Mutations in a minibinder against Aureispira hypoxanthine phosphoribosyltransferase

The starting design was a helical minibinder of 77 residues, which lay with its fourth helix across a helix, a strand and a loop of the target, hypoxanthine phosphoribosyltransferase from Aureispira. All structures and changes in binding described here came from computation, not experiment.

Target: MITCKDKQFELFLTSEAIQTRLKEMCAQVNVDYAGKKPIFLGILNGVFRVASDVFKYVELDCEVSFVKLKSYVGTESSGALTTLLGLDVDLTDRHVILLEDIVDTGRTLHKFLPELDKMNPASVAILTLLNKPDAMQHEIPMQYIGFKVPNNFLIGYGLDYDGWGRQHNAIYTIVEG

Starting design: MDEFRELQRLLREPGVDEERARELFRRVAEEALEMARRGELGLSEEEARAYAEKGLRAESPAELFVAFAQIYFAVLR

Folding the sequences together gives this model.
């Protein structure tokens, strides 16, 4: 039981379970991308824990970069996305693996994936630690899903409550009292 | 369903009793497979069977928890 701001939270996924599942997914990534020199693209902020830990288990010659889509002002504006997001690598003909901590509605990815496709990558895959299938509002194929979870409100391991709680090594669910 | 909650509680605790956890998992997995056959679980029978087999072969409490969580989160949905 932990407190975050005005709410109580109880353990949902242990640190050990998270690490075990990440290792399993990365073992499959190592097989699937052998010799392909993928670029991993982390979607900030919450992904920082997933991104840090997956490279304990990824055994590929690869690149790593990050984008922060919150600075994208939410317009369906034209394809100047690379400059606005601060992307500093050329994705042409690259095998891209997007890293996410959680995909709940799919709205962010729905808007971002067409812009990414305009950069002509060789392939795009999505690895997410968590997915809320009952919250999805868009059809987003995801190739690596850690856990399909209920619609609980979650914090820890990068997930936050109004910016707080990201620092925990485990994931916690709200206790409504 | 009491066995699902008991197993969840057990696997969250440090120093988990592994023999007890494996015993409970066998029962939970059997029930989950029956639920999947009846269409009462958000997993197909094939998915439920795969997770059940994974948990039965788990070599650590963390591996068991991963297999259990894949099933139990479907039950909670």
């Amino acid at each position: 039981m932990i407190t975050c701001k005005d709410k109580q939270f109880e353990l949902f996924l242990t640190s050990e379970a998270i690490q075990t599942r990440l290792k399993e997914m990365c073992a499959q990534v190592n097989v699937d991308y052998a010799g392909k020199k993928p670029i991993f693209l982390g979607i900030l902020n919450g992904v920082f824990r997933v991104a840090s830990d997956v490279f304990k288990y990824v055994e590929l010659d690869c690149e790593v970069s990050f984008v922060k889509l919150k600075s994208y002002v939410g317009t369906e504006s034209s394809g100047a996305l690379t400059t606005l997001l601060g992307l500093d690598v050329d994705l042409t003909d690259r095998h891209v693996i997007l890293l996410e901590d959680i995909v709940d509605t799919g709205r962010t990815l729905h808007k971002f994936l067409p812009e990414l496709d305009k950069m002509n990558p060789a392939s795009v895959a999505i690895l997410t630690l968590l997915n809320k299938p009952d919250a999805m509002q868009h059809e987003i194929p995801m190739q690596y899903i850690g856990f399909k979870v209920p619609n609980n409100f979650l914090i820890g391991y990068g997930l936050d409550y109004d910016g707080w709680g990201r620092q925990h090594n485990a994931i916690y669910t709200i206790v409504e009292g | 369903m009491d066995e699902f909650r008991e197993l969840q509680r057990l696997l969250r605790e440090p120093g988990v009793d592994e023999e007890r956890a494996r015993e409970l998992f066998r029962r939970v997995a059997e029930e989950a497979l029956e639920m999947a056959r009846r269409g009462e679980l958000g997993l197909s029978e094939e998915e439920a069977r795969a997770y059940a087999e994974k948990g039965l072969r788990a070599e650590s409490p963390a591996e068991l928890f991963v297999a259990f969580a894949q099933i139990y989160f479907a039950v909670l949905r």

Along that fourth helix, binder A62, F65 and V66 met the target helix between E16 and R21, while binder A69 and F73 rested on target F147 or its neighbours. Binder Q70 hydrogen-bonded to the backbone of target G146, and binder R12 to that of target L11. Salt bridges joined binder K54 to target E24 and binder R77 to target D134. Each trial was made from, and compared with, the best design so far, called the parent.

Trial 1. The mutations were R12->W, K54->Y and A69->N. Binder R12 had bonded to target L11, K54 had paired with target E24 near the like-charged R21, and A69 had touched target F147. The variant underperformed heavily in silico and could not be placed reliably on the target. Removing two positive side chains while putting an amide against an aromatic ring may have been costly, but the effects were inseparable.

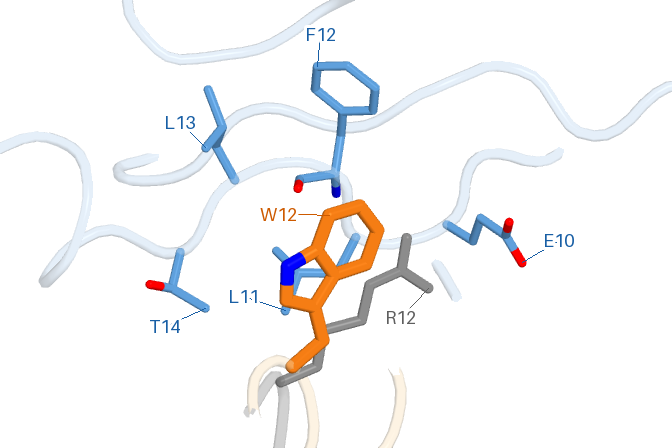
R12->W near target L11 and F12, overlaid on the parent's pose, with the old side chain gray, the new one orange and target residues blue. Only one of the repeated predictions is pictured each time, with dashes for its possible hydrogen bonds; only those that persist from model to model count as bonds in the text.

Trial 2. R12->Q, F65->M and R77->K altered the binder's contacts with target L11, with L13, T14 and A17, and with P133, D134, V149 and P150, respectively. In silico, the variant underperformed the parent. Q12 lacked the backbone hydrogen bond, M65 no longer reached target L13, and K77 only grazed target D134 and P150. A new salt bridge from binder E47 to target K148 apparently did not compensate.

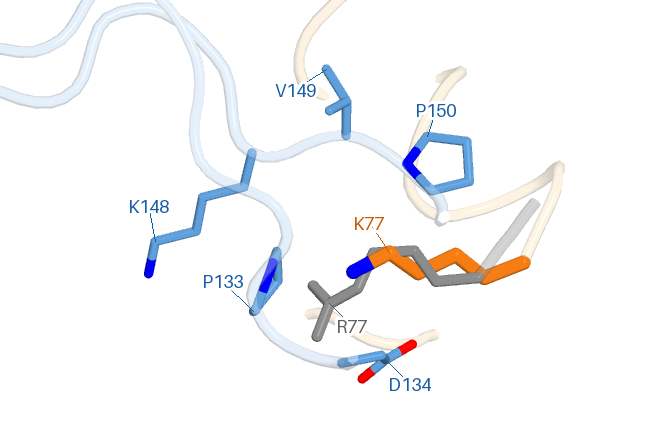
R77->K beside target P133, D134, V149 and P150.

Trial 3. D2->E, E30->P and Y51->W changed three binder residues that had no steady contact with the target. This combination outperformed the parent in silico and replaced it. W51 now lay against target R21, while E2 and P30 stayed out of contact. A broad indole ring suits an arginine side chain, making W51 the likeliest contributor, although the other mutations could have acted through the fold.

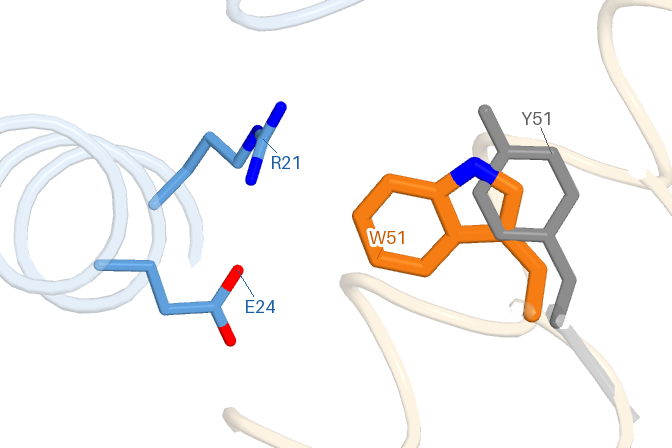
Y51->W beside target R21 and E24.

Trial 4. The trial combined R12->E, K54->Q and L76->F. In the parent, R12 bonded to target L11, K54 only brushed target E24, and L76 rested on target P150. The result fell far short of the parent in silico, with no dependable pose. Glutamate cannot donate arginine's hydrogen bond to a backbone carbonyl, which was one possible cause among the three changes.

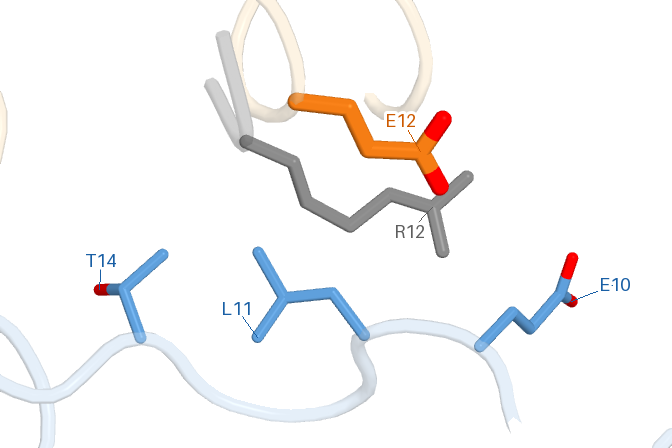
R12->E near target E10, L11 and T14, overlaid on the parent's pose.

Trial 5. Q8->Y, E63->R and Q70->P were made together. Binder Q8 had no steady partner, E63 grazed target T20, and Q70 contacted target G146 and F147. The variant performed about level with the parent in silico and was not kept. Y8 gained a hydrogen bond to the backbone of target F12, and R63 still grazed T20. P70 lost its contacts, while binder V66 left target F147 and binder R77 left target V149. Gain and losses may have cancelled.

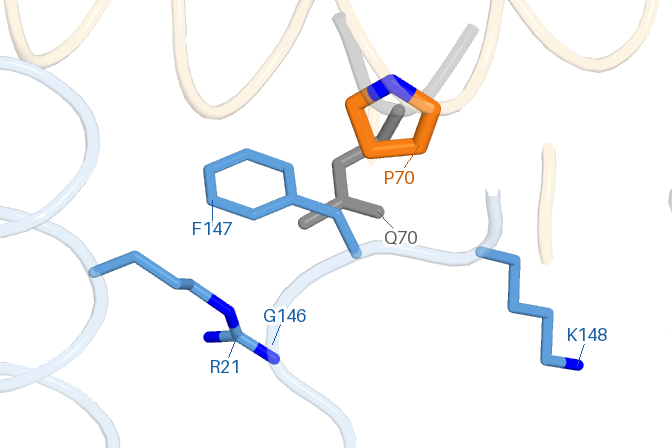
Q70->P beside target G146, F147 and K148.

Trial 6. K54->E, V66->L and F73->M replaced a lysine that brushed target E24, a valine among target A17, T20, R21 and F147, and a ring against target F12, L13, F147, V149 and P150. The variant underperformed by a wide margin in silico, and its position on the target was uncertain. Charge repulsion from target E24, crowding at binder position 66 and loss of the ring were all plausible causes.

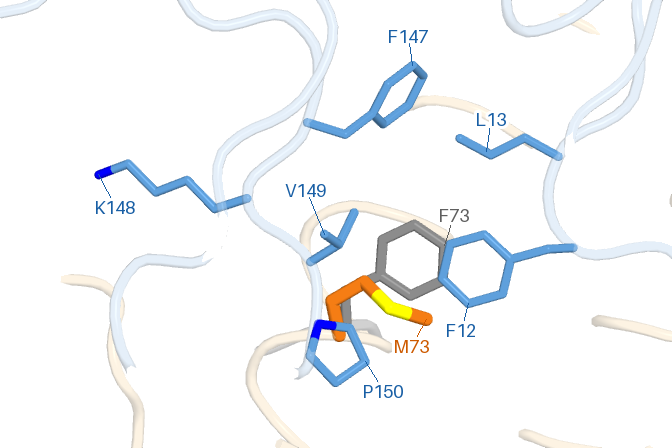
F73->M near target F12, L13, F147, V149 and P150, overlaid on the parent's pose.

Trial 7. The single mutation W51->I exchanged the indole that lay on target R21 for a branched aliphatic group. It underperformed severely in silico, leaving no trustworthy pose. Isoleucine offers no aromatic face for arginine, which supported a role for W51. However, the starting design had docked with a tyrosine here that made no steady contact, so isoleucine may also have disturbed the binder's own helix.

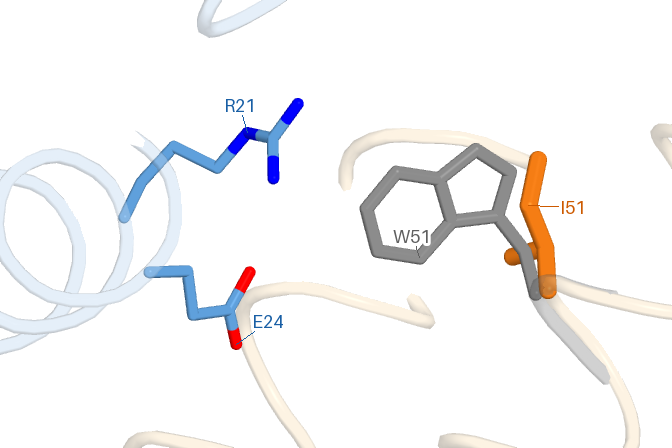
W51->I near target R21 and E24, overlaid on the parent's pose.

Trial 8. F73->L, also made alone, shrank the side chain that spanned target F12, L13, F147, V149 and P150. In silico, the leucine variant greatly underperformed. L73 still touched target F12, F147 and P150 but missed L13 and V149. Hydrophobicity alone thus seemed insufficient, and the patch probably needed the reach and flat shape of the ring.

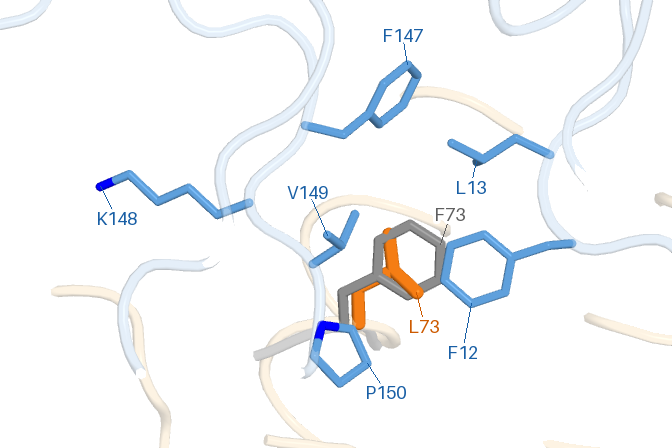
F73->L among target F12, L13, F147, V149 and P150.

Trial 9. E47->I replaced a glutamate on the binder's third helix that, in this parent, formed a salt bridge with target K148. The variant trailed far behind in silico and had no reliable placement. Loss of the charge pair may have contributed, but the starting design had lacked that bridge, so contacts did not fully explain the size of the drop.

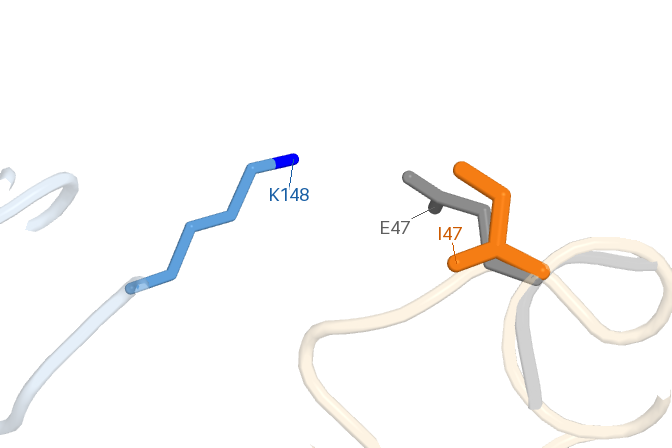
E47->I near target K148, overlaid on the parent's pose.

Trial 10. The mutations were R12->H, L76->M and R77->I, at binder residues touching target L11, target P150, and target P133, D134, V149 and P150, respectively. Together they underperformed in silico. All three new residues preserved the nonpolar packing, but the hydrogen bond to target L11 and the salt bridge to target D134 disappeared. The arginines' polar ends therefore appeared to add something beyond packing.

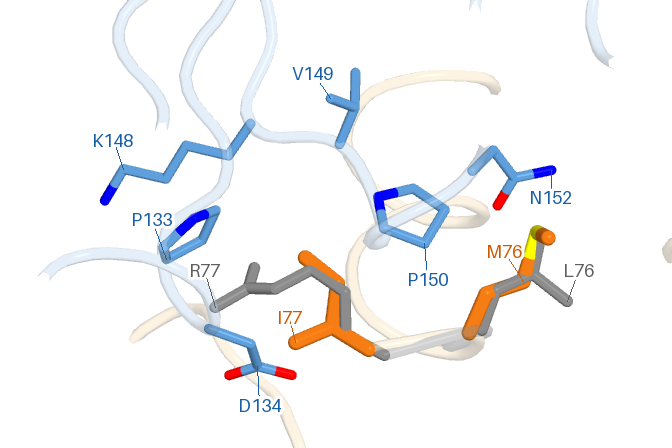
R77->I and L76->M beside target P133, D134, V149 and P150.

Trial 11. V16->P changed a binder loop residue with no steady target contact. Performance in silico was essentially unchanged, and the parent was retained. P16 made no contact either, and the loop presumably accommodated its more rigid backbone.

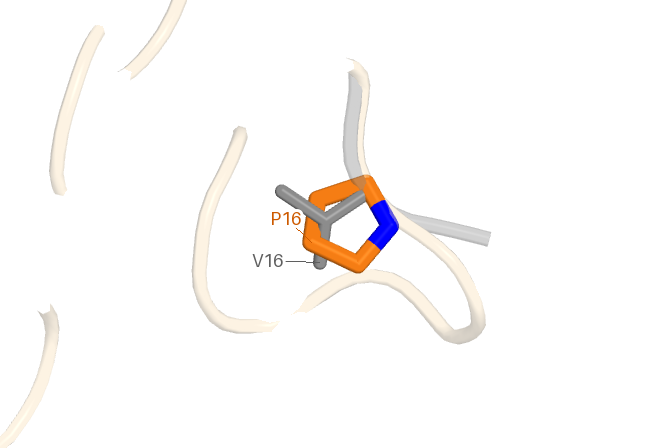
V16->P, with no target residue close enough to be drawn.

Trial 12. E47->V, A62->G and R77->Q involved the binder's two salt bridges to target K148 and D134, along with the alanine on target E16. The variant markedly underperformed in silico. V47 made no steady contact, Q77 only skimmed the arginine's former partners, and binder Q70 came off target F147. G62 gained a backbone hydrogen bond to target E16, which probably could not offset the lost charge pairs and glycine's poor fit to a helix.

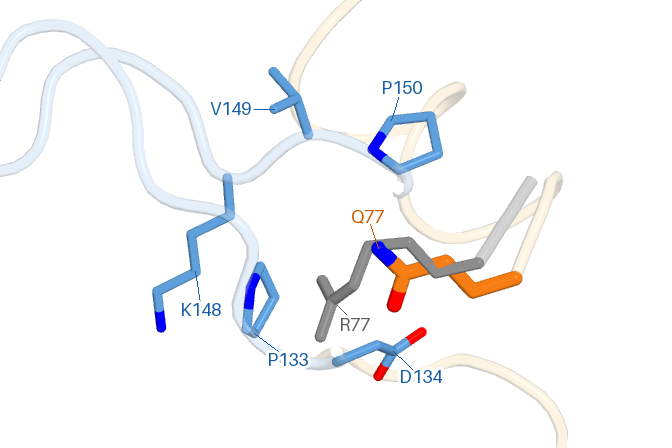
R77->Q beside target P133, D134, V149 and P150.

Trial 13. L76->E put an acidic side chain in place of the leucine resting on target P150. This mutation underperformed the parent in silico. E76 made no steady contact, although binder R12 gained packing and a backbone hydrogen bond with target F12. The nonpolar proline ring likely favored a hydrophobic neighbour over a carboxylate.

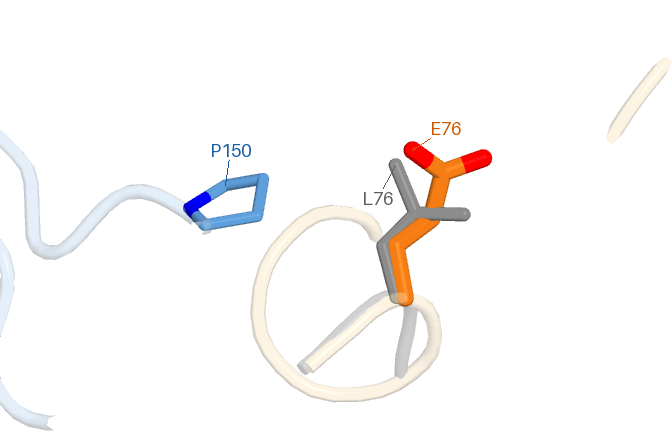
L76->E beside target P150.

Trial 14. Q8->H altered a residue on the binder's first helix that had no steady target contact. In silico, it outperformed the parent, and it was carried forward. H8 packed against target F12 and hydrogen-bonded to its backbone, while binder Q70 lost its touch on target F147. A ring with a polar group seemed to suit this strand, consistent with the bond made by Y8 in trial 5.

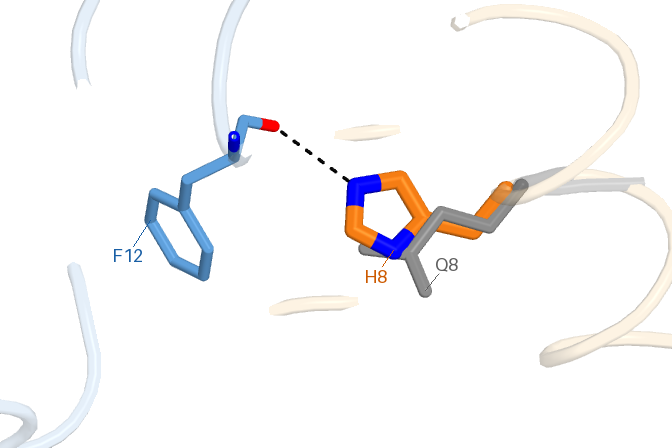
Q8->H beside target F12.

Trial 15. L41->M and S44->T, at binder loop positions without steady contacts, accompanied Q70->N, at the residue bonded to the backbone of target G146. The variant underperformed in silico. The loop residues remained out of contact, and N70 bonded to the backbones of target G146 and K148 and touched F147. Binder R77 packed closer on target D134 but left V149, and binder L76 left target P150. These losses may have outweighed the gains.

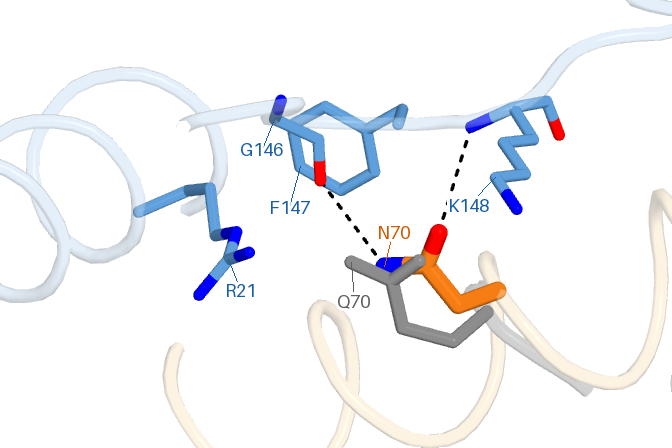
Q70->N beside target G146, F147 and K148.

Trial 16. The trial introduced L11->F, E63->Y and F65->I. Binder L11 and E63 had only grazed target T14 and T20, respectively, and F65 had covered target L13, T14 and A17. Substantial underperformance followed in silico. F11 still grazed target T14, Y63 packed on target T20 and E24, and binder A62 and Q70 gained contacts with target T20 and F147. I65, however, reached only target A17. As with M65 in trial 2, reduced coverage was a likely cost, though neither change was tested alone.

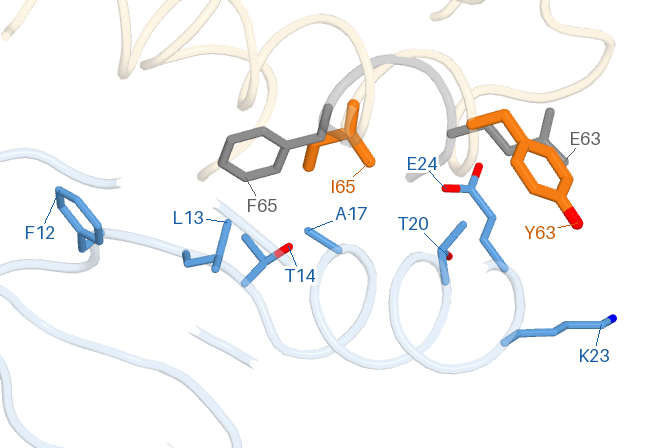
F65->I and E63->Y near target L13, T14, A17, T20 and E24.

Trial 17. A62->I, A69->P and R77->E replaced the alanines on target E16 and F147 and the arginine paired with target D134. The variant underperformed sharply in silico and yielded no credible pose. Proline may have broken the main interface helix, isoleucine may have been too bulky, and glutamate would be expected to repel target D134.

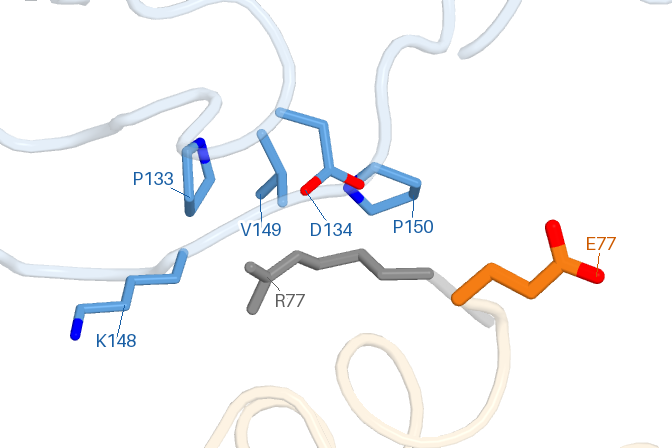
R77->E near target P133, D134 and P150, overlaid on the parent's pose.

Trial 18. A62->T, A69->M and L76->M changed binder residues resting on target E16, F147 and P150, respectively. In silico, the parent outperformed this variant by far. T62 touched target E16 and T20, but neither methionine held a contact. Binder H8 and R12 lost their hydrogen bonds to the target strand, binder K54 approached the like-charged target R21, and binder Q70 regained target F147. The larger side chains at positions 62 and 69 may have shifted the whole binder.

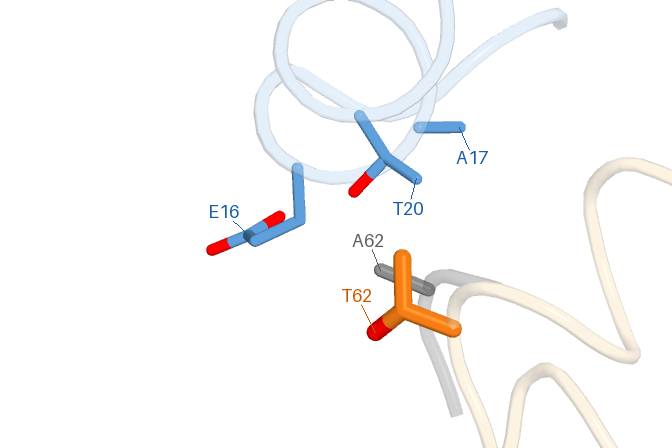
A62->T beside target E16, A17 and T20.

The best design came from trial 14 and carried D2->E, Q8->H, E30->P and Y51->W. It far outperformed the starting design in silico, and its interface was predicted with confidence.

Final design: MEEFRELHRLLREPGVDEERARELFRRVAPEALEMARRGELGLSEEEARAWAEKGLRAESPAELFVAFAQIYFAVLR

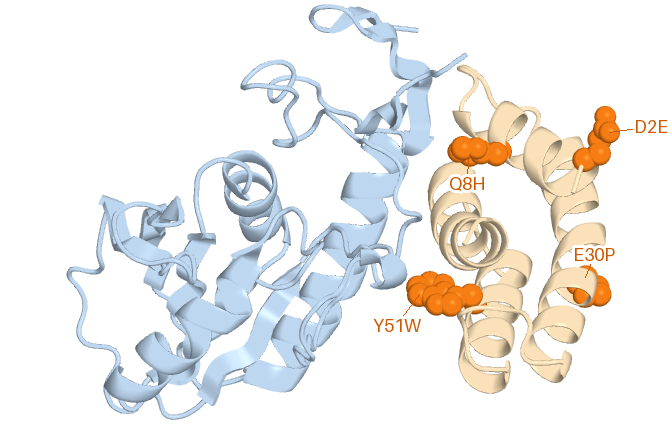
The final complex, with the target pale blue, the binder pale orange and side chains that differ from the start as orange spheres.

Overall, the predictions favored aromatic side chains at binder position 73, on the hydrophobic patch around target F147, and at position 51, against target R21. They also favored histidine at position 8, for the ring and backbone of target F12, and a hydrophobic leucine at 76, on target P150. Aliphatic replacements at 51 and 73 and an acid at 76 were disfavored, as was isoleucine in place of binder E47, whose bridge to target K148 appeared in only some models.

With less certainty, because these positions changed only in combination, the predictions favored keeping binder F65 and V66 on the target helix, small alanines at 62 and 69, R12 for the backbone of target L11, and positive K54 and R77 opposite target E24 and D134. They suggested avoiding charge reversals at these basic residues and bulk or proline at position 69. New contacts tended not to help when established ones were lost in exchange.